# Mutating a minibinder against a Tim44-like domain

We begin with a 63-residue minibinder that lays its first strand alongside a strand of its target and rests its sheet and loops against a neighboring helix. The target is a Tim44-like domain-containing protein from Actinoplanes.

Here is the target: MLVSLYDDATEIKRTDPNIVLVEFLGAYLTDRDDQEAELYSCKAGVEFSQLREFRDEVKRVEVNYSVGIVVAWKNLSIQVLGNRATARVDIVRTISGGGEETFDPWKFEMSDEDGWRVCSADPA

And here is the starting binder: DDEYTIIIEAESVKRDENGRRYFAGTIYYYDSKGRLVRIDYVLYYFNSPYKPERTEYFYYDDN

Co-folded model of the target and the binder:
Amino acid sequence: MLVSLYDDATEIKRTDPNIVLVEFLGAYLTDRDDQEAELYSCKAGVEFSQLREFRDEVKRVEVNYSVGIVVAWKNLSIQVLGNRATARVDIVRTISGGGEETFDPWKFEMSDEDGWRVCSADPA
Amino acid sequence: DDEYTIIIEAESVKRDENGRRYFAGTIYYYDSKGRLVRIDYVLYYFNSPYKPERTEYFYYDDN
Repeated sequence: MLVSLYDDATEIKRTDPNIVLVEFLGAYLTDRDDQEAELYSCKAGVEFSQLREFRDEVKRVEVNYSVGIVVAWKNLSIQVLGNRATARVDIVRTISGGGEETFDPWKFEMSDEDGWRVCSADPA
Repeated sequence: DDEYTIIIEAESVKRDENGRRYFAGTIYYYDSKGRLVRIDYVLYYFNSPYKPERTEYFYYDDN
């Protein structure tokens, strides 16, 4: 019930696909918060299995090697056509103590369904 | 004409002196002919209404 009231009271606007994607990436990858990420996800037909595997791998590495991994992004580009959009972004992993960055190109599909939403994520 | 491209040039997460998380950068908007039509200069705190610090618009003659 709290989530429903929060949505109505927070002025969550999904008018800008780039902002929606940034919010989704922050929720799903940085915060690893499924509930928050769902606020920016398509209502049906979501395909996040490969992104979930990516997030699970990050967690496994953190646990197995007792390290922290910061997940961020750069080079975000979104091509919008009508009520659909395709975004390309480099997801960046930085391992604490090592200074090394790993870049993984990803592609996100988005749809304007009473506001922009993220529907799928796949390695590019 | 409902095709356009958005490019974000920024780091995904930063923190201010109070630990608040934000995204700072520049957002470029291109029309269907690949022409730059808008630039937003952004300091965006997560979970806030989107409001750029400054926006510049570029206009072109019809061809």

Every structure and binding change we discuss is computed by a prediction model, not measured.

Along the paired strands, binder D2, Y4, I6 and I8 make backbone hydrogen bonds with target G82, V80, I78 and L76, respectively. Just beyond, binder S12 meets target W73. On the helical side, binder Y44, F46, N47 and Y50 gather around target I19, V22 and E23, while binder R21 forms a salt bridge with target D31.

All mutations are in the binder, and each step starts from the best design so far.

## Step 1: I7F

With I7F, predicted binding moves neither up nor down from the start. The isoleucine, in the first strand, only grazes target L76 and S77. The larger phenylalanine lies against both and reaches target N75, yet the extra contact brings no clear gain. We keep I7.

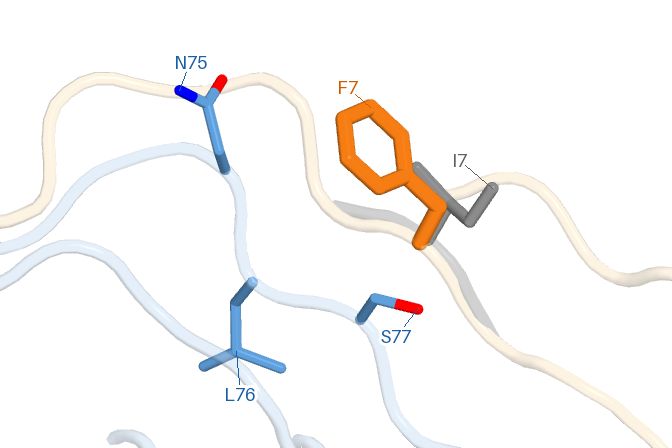
I7F beside target N75, L76 and S77, with the old side chain in gray, the new one in orange and target residues in blue. Each close-up shows one of several predicted models, with close polar atoms joined by dashes; the text counts only contacts that most of the models share.

## Step 2: T5V and A10W

When T5V and A10W enter the first strand together, the predicted interaction suffers. Position 5 stays marginal, with valine skimming target I78 and Q79. At position 10, an alanine that brushes target W73 becomes a tryptophan pressed against target V22 and L76.

Binder I8 gains contact with target N18, but binder S12 loses its packing on W73. The big ring may crowd this area, though we cannot separate the two mutations. Neither is kept.

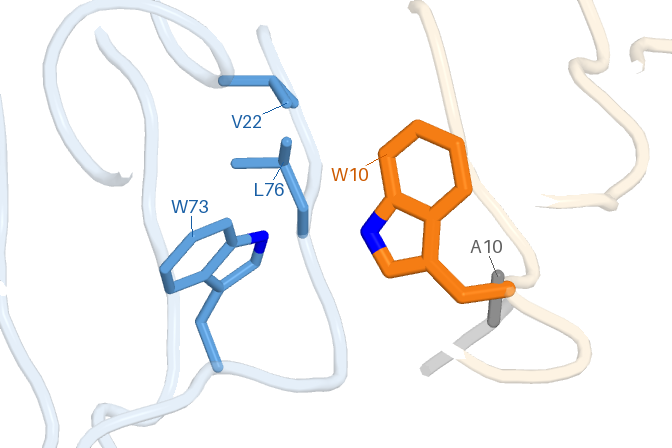
A10W with target V22, W73 and L76.

## Step 3: E3I

According to the model, E3I probably leaves recognition of the target intact. Glutamate and isoleucine both rest on target L81, so offering that leucine a hydrophobic partner seems to buy little. Next door, the backbone hydrogen bond between binder D2 and target G82 disappears. We stay with E3.

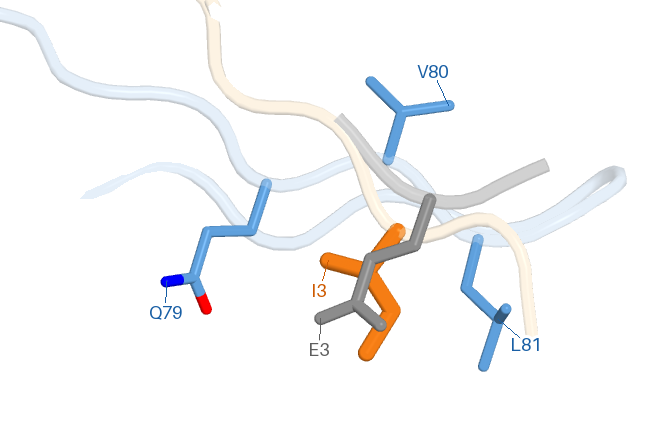
E3I alongside target Q79, V80 and L81.

## Step 4: P49I

After P49I, modelled binding holds about level. This loop proline has only a glancing contact with target E11, whereas isoleucine settles against target A9. A small hydrophobic contact here apparently counts for little, and the mutation is not carried forward.

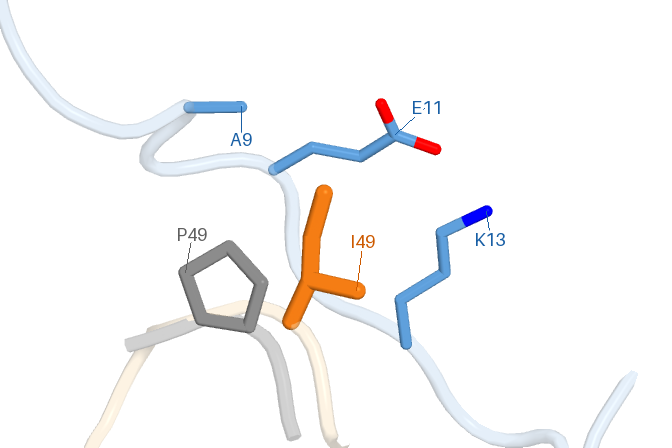
P49I near target A9, E11 and K13.

## Step 5: P49N

With P49N, the computed interaction is essentially unaffected. Asparagine trades the proline's faint contact with target E11 for a faint one with target K13. A hydrophobic and a polar replacement give the same answer, which suggests a peripheral position. The starting design remains the best design so far.

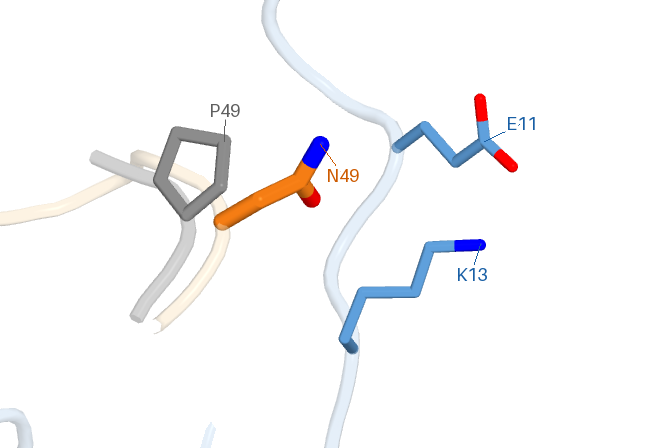
P49N near target E11 and K13.

## Step 6: V13M and N47R

Together, V13M and N47R probably enhance recognition of the target, the model tells us. Both sit in loops. Valine 13 hardly reaches target T30 and W73, while the longer, flexible methionine lies on target G26, where the absence of a side chain leaves room on the helix.

Arginine 47 keeps the backbone hydrogen bond that asparagine makes to target E23, and adds a salt bridge with target E36 and a hydrogen bond to target Y40. Either mutation could explain the gain, and this step cannot tell us which. Both go forward.

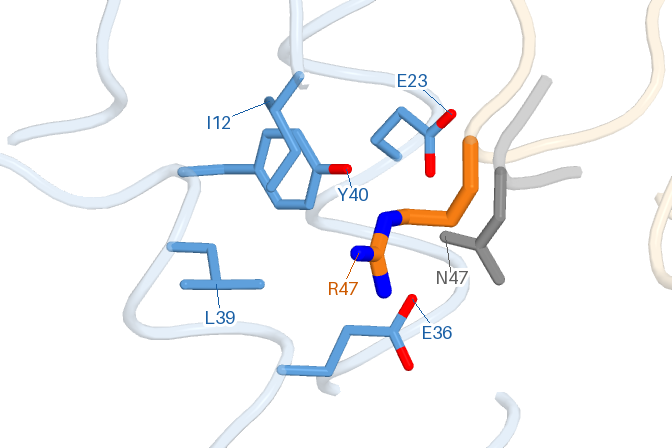
N47R with target E23, E36 and Y40 among its neighbors.

## Step 7: F46Y

F46Y moves predicted binding upward from the best design so far. The phenylalanine in this loop sits against target V22 and E23. Tyrosine preserves that packing, and its hydroxyl adds a hydrogen bond to target W73. The likely benefit is that one side chain now ties the target's helix to its strand. We keep Y46.

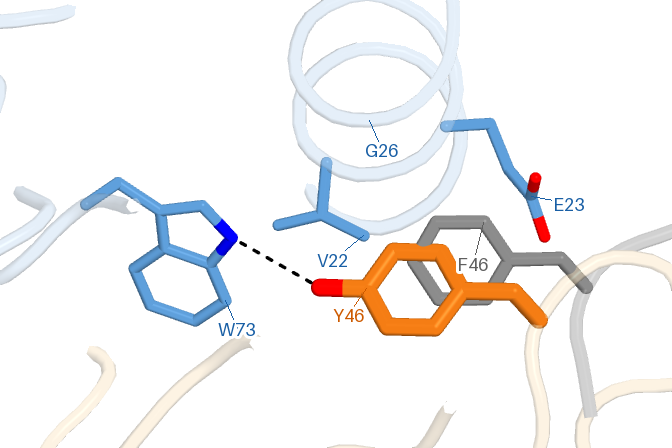
F46Y among target V22, E23, G26 and W73.

## Step 8: F23D

With F23D, in the binder's third strand, the predicted interaction benefits. Phenylalanine touches target I19, V22 and W73, and aspartate retains only W73. Swapping an aromatic ring for a charge beside such hydrophobic residues would ordinarily look costly.

But consider the neighbors. Binder M13 leaves target T30 and gains target L25 and W73, while binder I7 closes on target S77. Perhaps aspartate lets the surrounding interface settle more favorably, since its own contacts do not explain the gain. D23 joins M13, Y46 and R47 in the best design so far.

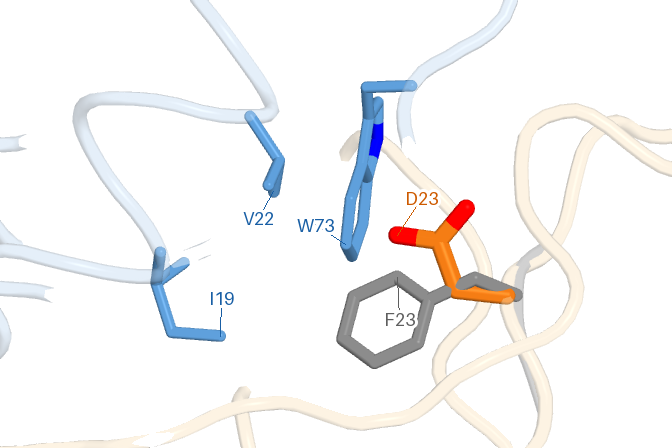
F23D facing target I19, V22 and W73.

## Step 9: D23L

The model indicates that D23L probably impairs recognition. Leucine is close to aspartate in shape and still contacts target W73. However, binder A10 loses W73, and binder M13 shifts from target L25 and G26 to T30. Binder R47 gains packing on target E36, apparently too little to compensate. The cost again seems to lie with the neighbors, and we retain D23.

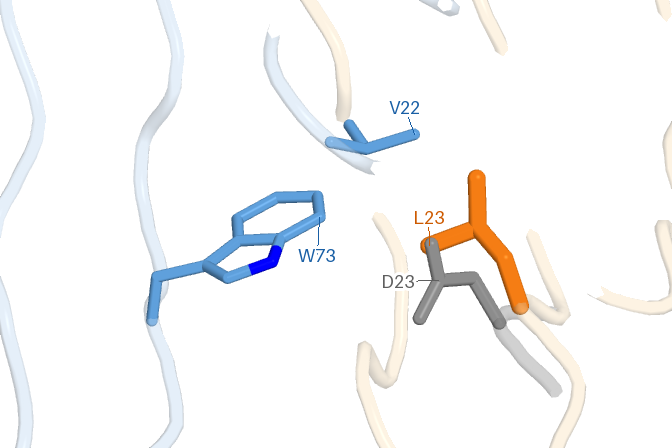
D23L beside target V22 and W73.

## Step 10: Y46N

After Y46N, computed binding drops sharply. Asparagine makes hydrogen bonds to target E23 and E36, but gives up the tyrosine's packing on target V22 and E23 and its bond to target W73.

Elsewhere, binder D23 loses W73, binder R15 replaces R47 in pairing with target D31, and binder R21 gains target G26. New polar contacts seem a poor substitute for a ring that carries its hydroxyl to W73. Y46 stays.

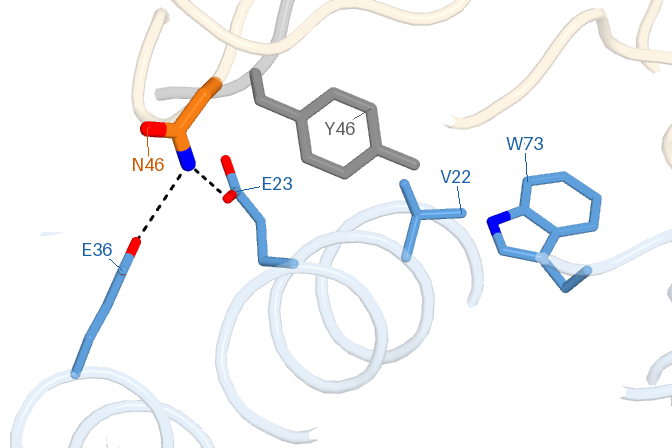
Y46N with target V22, E23, E36 and W73.

## Step 11: I7L

The modelled interaction between the target and the I7L variant is about unchanged. Leucine leans on target S77 just as isoleucine now does. Taken with the earlier phenylalanine, this suggests that position 7 accepts several hydrophobic shapes without much preference. We keep I7.

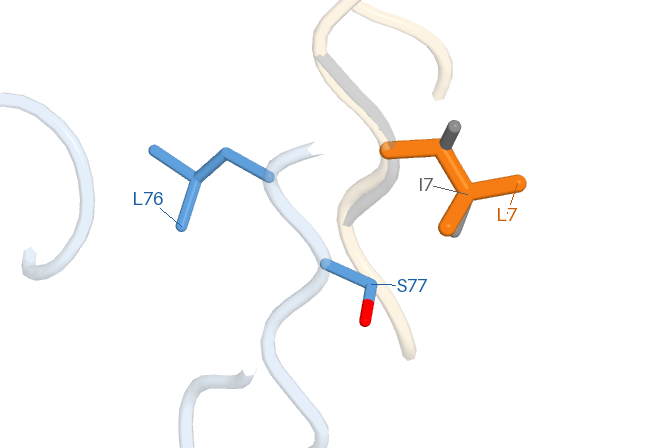
I7L next to target L76 and S77.

## Step 12: I8Y and A10Y

In the model, I8Y with A10Y probably weakens recognition. Tyrosine 8 retains the isoleucine's contacts with target N18, W73 and L76, including the backbone bond to L76, and adds a hydrogen bond to N18. Tyrosine 10 touches W73, as alanine does.

Farther off, binder R21 and R47 gain packing, but binder Y44 comes away from target I19. The larger rings may disturb how the binder sits. Both designs with an aromatic residue at position 10 fare worse, although each carries another mutation. We take neither tyrosine forward.

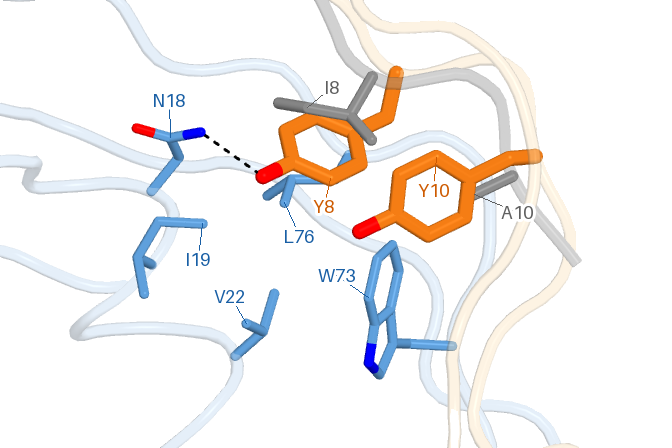
I8Y and A10Y with target N18, I19, V22, W73 and L76.

## Step 13: Y4F and I6N

With Y4F and I6N, predicted binding falls far below that of the best design so far. Tyrosine 4 has both packing and a backbone hydrogen bond with target V80, while phenylalanine only skims that stretch. Asparagine 6 keeps the backbone bond to target I78 but loses the isoleucine's packing on target N18.

Binder D2 also loses packing on target G82, and binder R47 its salt bridge with target D31. The strand pairing appears to fray, perhaps because asparagine favors strands less than isoleucine does, but either mutation could be responsible. Both are dropped.

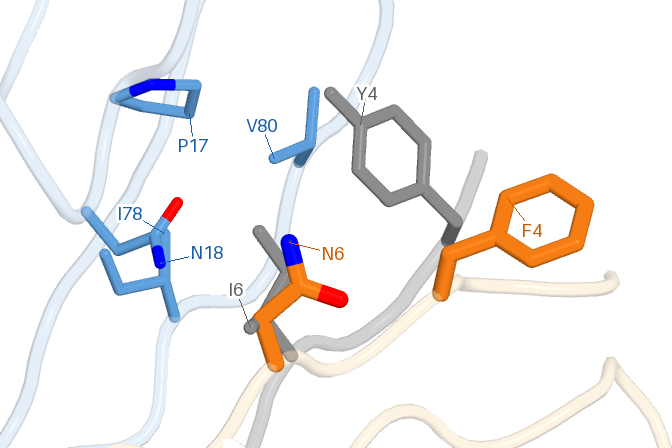
Y4F and I6N along target P17, N18, I78 and V80.

## Step 14: S12Q

With S12Q, the interaction is predicted to suffer. The short serine in this loop nestles against target W73 and hydrogen bonds to its backbone. Glutamine still touches and bonds to W73, but the bond to the backbone is gone. Binder I8 and A10 lose W73, and binder M13 trades target L25 for T30. The longer side chain plausibly loosens the fit around the tryptophan. We keep S12.

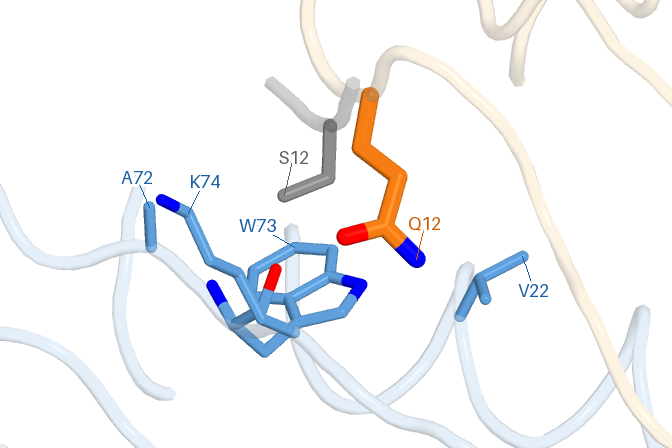
S12Q near target V22, A72, W73 and K74.

## Step 15: D23I

D23I probably impairs recognition, by the model's account. Isoleucine adds target V22 to the aspartate's contact with W73, and binder R47 gains packing on target E36. Yet binder I7 loses target S77, binder A10 loses W73, and binder M13 moves from target L25 to T30.

Notice that M13 lies on T30 and misses L25 with phenylalanine, leucine and isoleucine alike at position 23. That supports an indirect role for the aspartate, which stays.

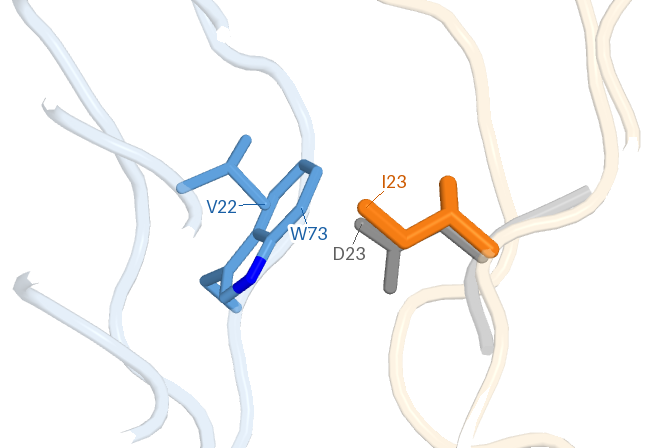
D23I beside target V22 and W73.

## Step 16: Y46F

Y46F sends modelled binding steeply downward. The ring still touches target V22 and now rests on W73 instead of target E23, but without the hydroxyl it cannot hydrogen bond to W73. Binder I8 and A10 lose that tryptophan, binder M13 exchanges target L25 for T30, and binder R47 gains packing on target E36.

Since only the hydroxyl is removed, we have good grounds to infer that it helps organize this region. Y46 is retained.

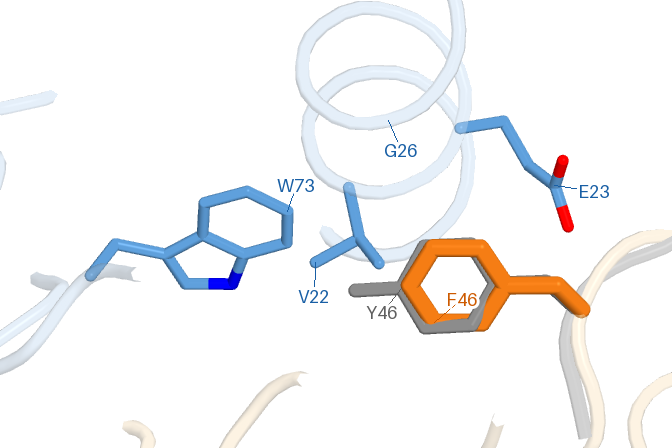
Y46F among target V22, E23, G26 and W73.

## Step 17: R47N

With R47N, the predicted interaction is largely unaffected. Arginine here forms salt bridges with target D31 and E36. Asparagine gives these up and keeps the backbone hydrogen bond to target E23.

The salt bridges therefore look dispensable. This hints that V13M supplies the gain in step 6, though the surrounding design has changed since then. With no improvement, R47 stays.

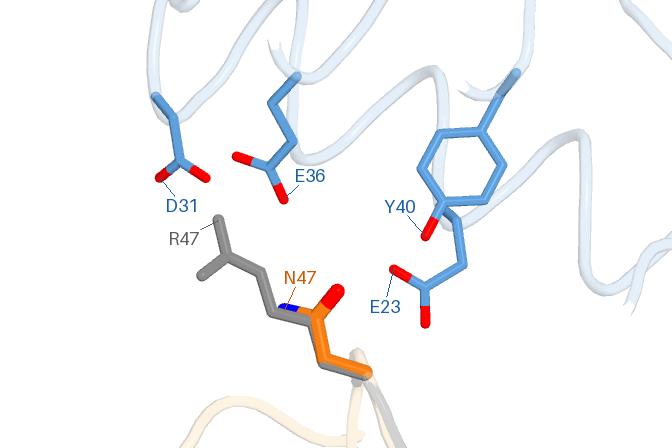
R47N with target E23, D31, E36 and Y40.

## The design with V13M, F23D, F46Y and N47R

The overall best is the design from step 8. It carries these four mutations and is predicted to bind far better than the start, with an interface the model is confident about.

Here is its sequence: DDEYTIIIEAESMKRDENGRRYDAGTIYYYDSKGRLVRIDYVLYYYRSPYKPERTEYFYYDDN

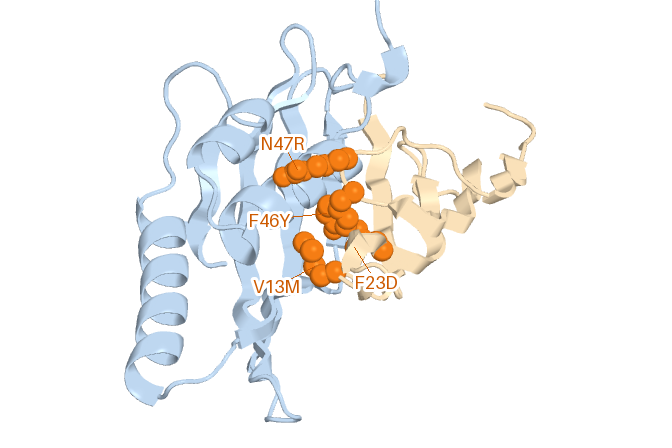
The whole final complex, with the target in pale blue, the binder in pale orange and the side chains that differ from the start as orange spheres.

So what does this target want from a binder? The predictions favor an intact strand paired with target L76 through G82, carrying Y4, I6 and I8, and cover for the target's helix from Y44, Y46 and Y50.

Above all, they favor a close fit around target W73. That means tyrosine at binder position 46, with both ring and hydroxyl, a short serine at 12 and aspartate at 23. It probably also means a small residue at 10 and a methionine at 13 that reaches target L25 and G26.

Binder positions 3, 7, 47 and 49 tolerate the replacements tried. The predictions argue against large hydrophobic residues at 23, glutamine at 12 and paired aromatics at 8 and 10, and most strongly against combining Y4F with I6N or giving up the tyrosine at 46.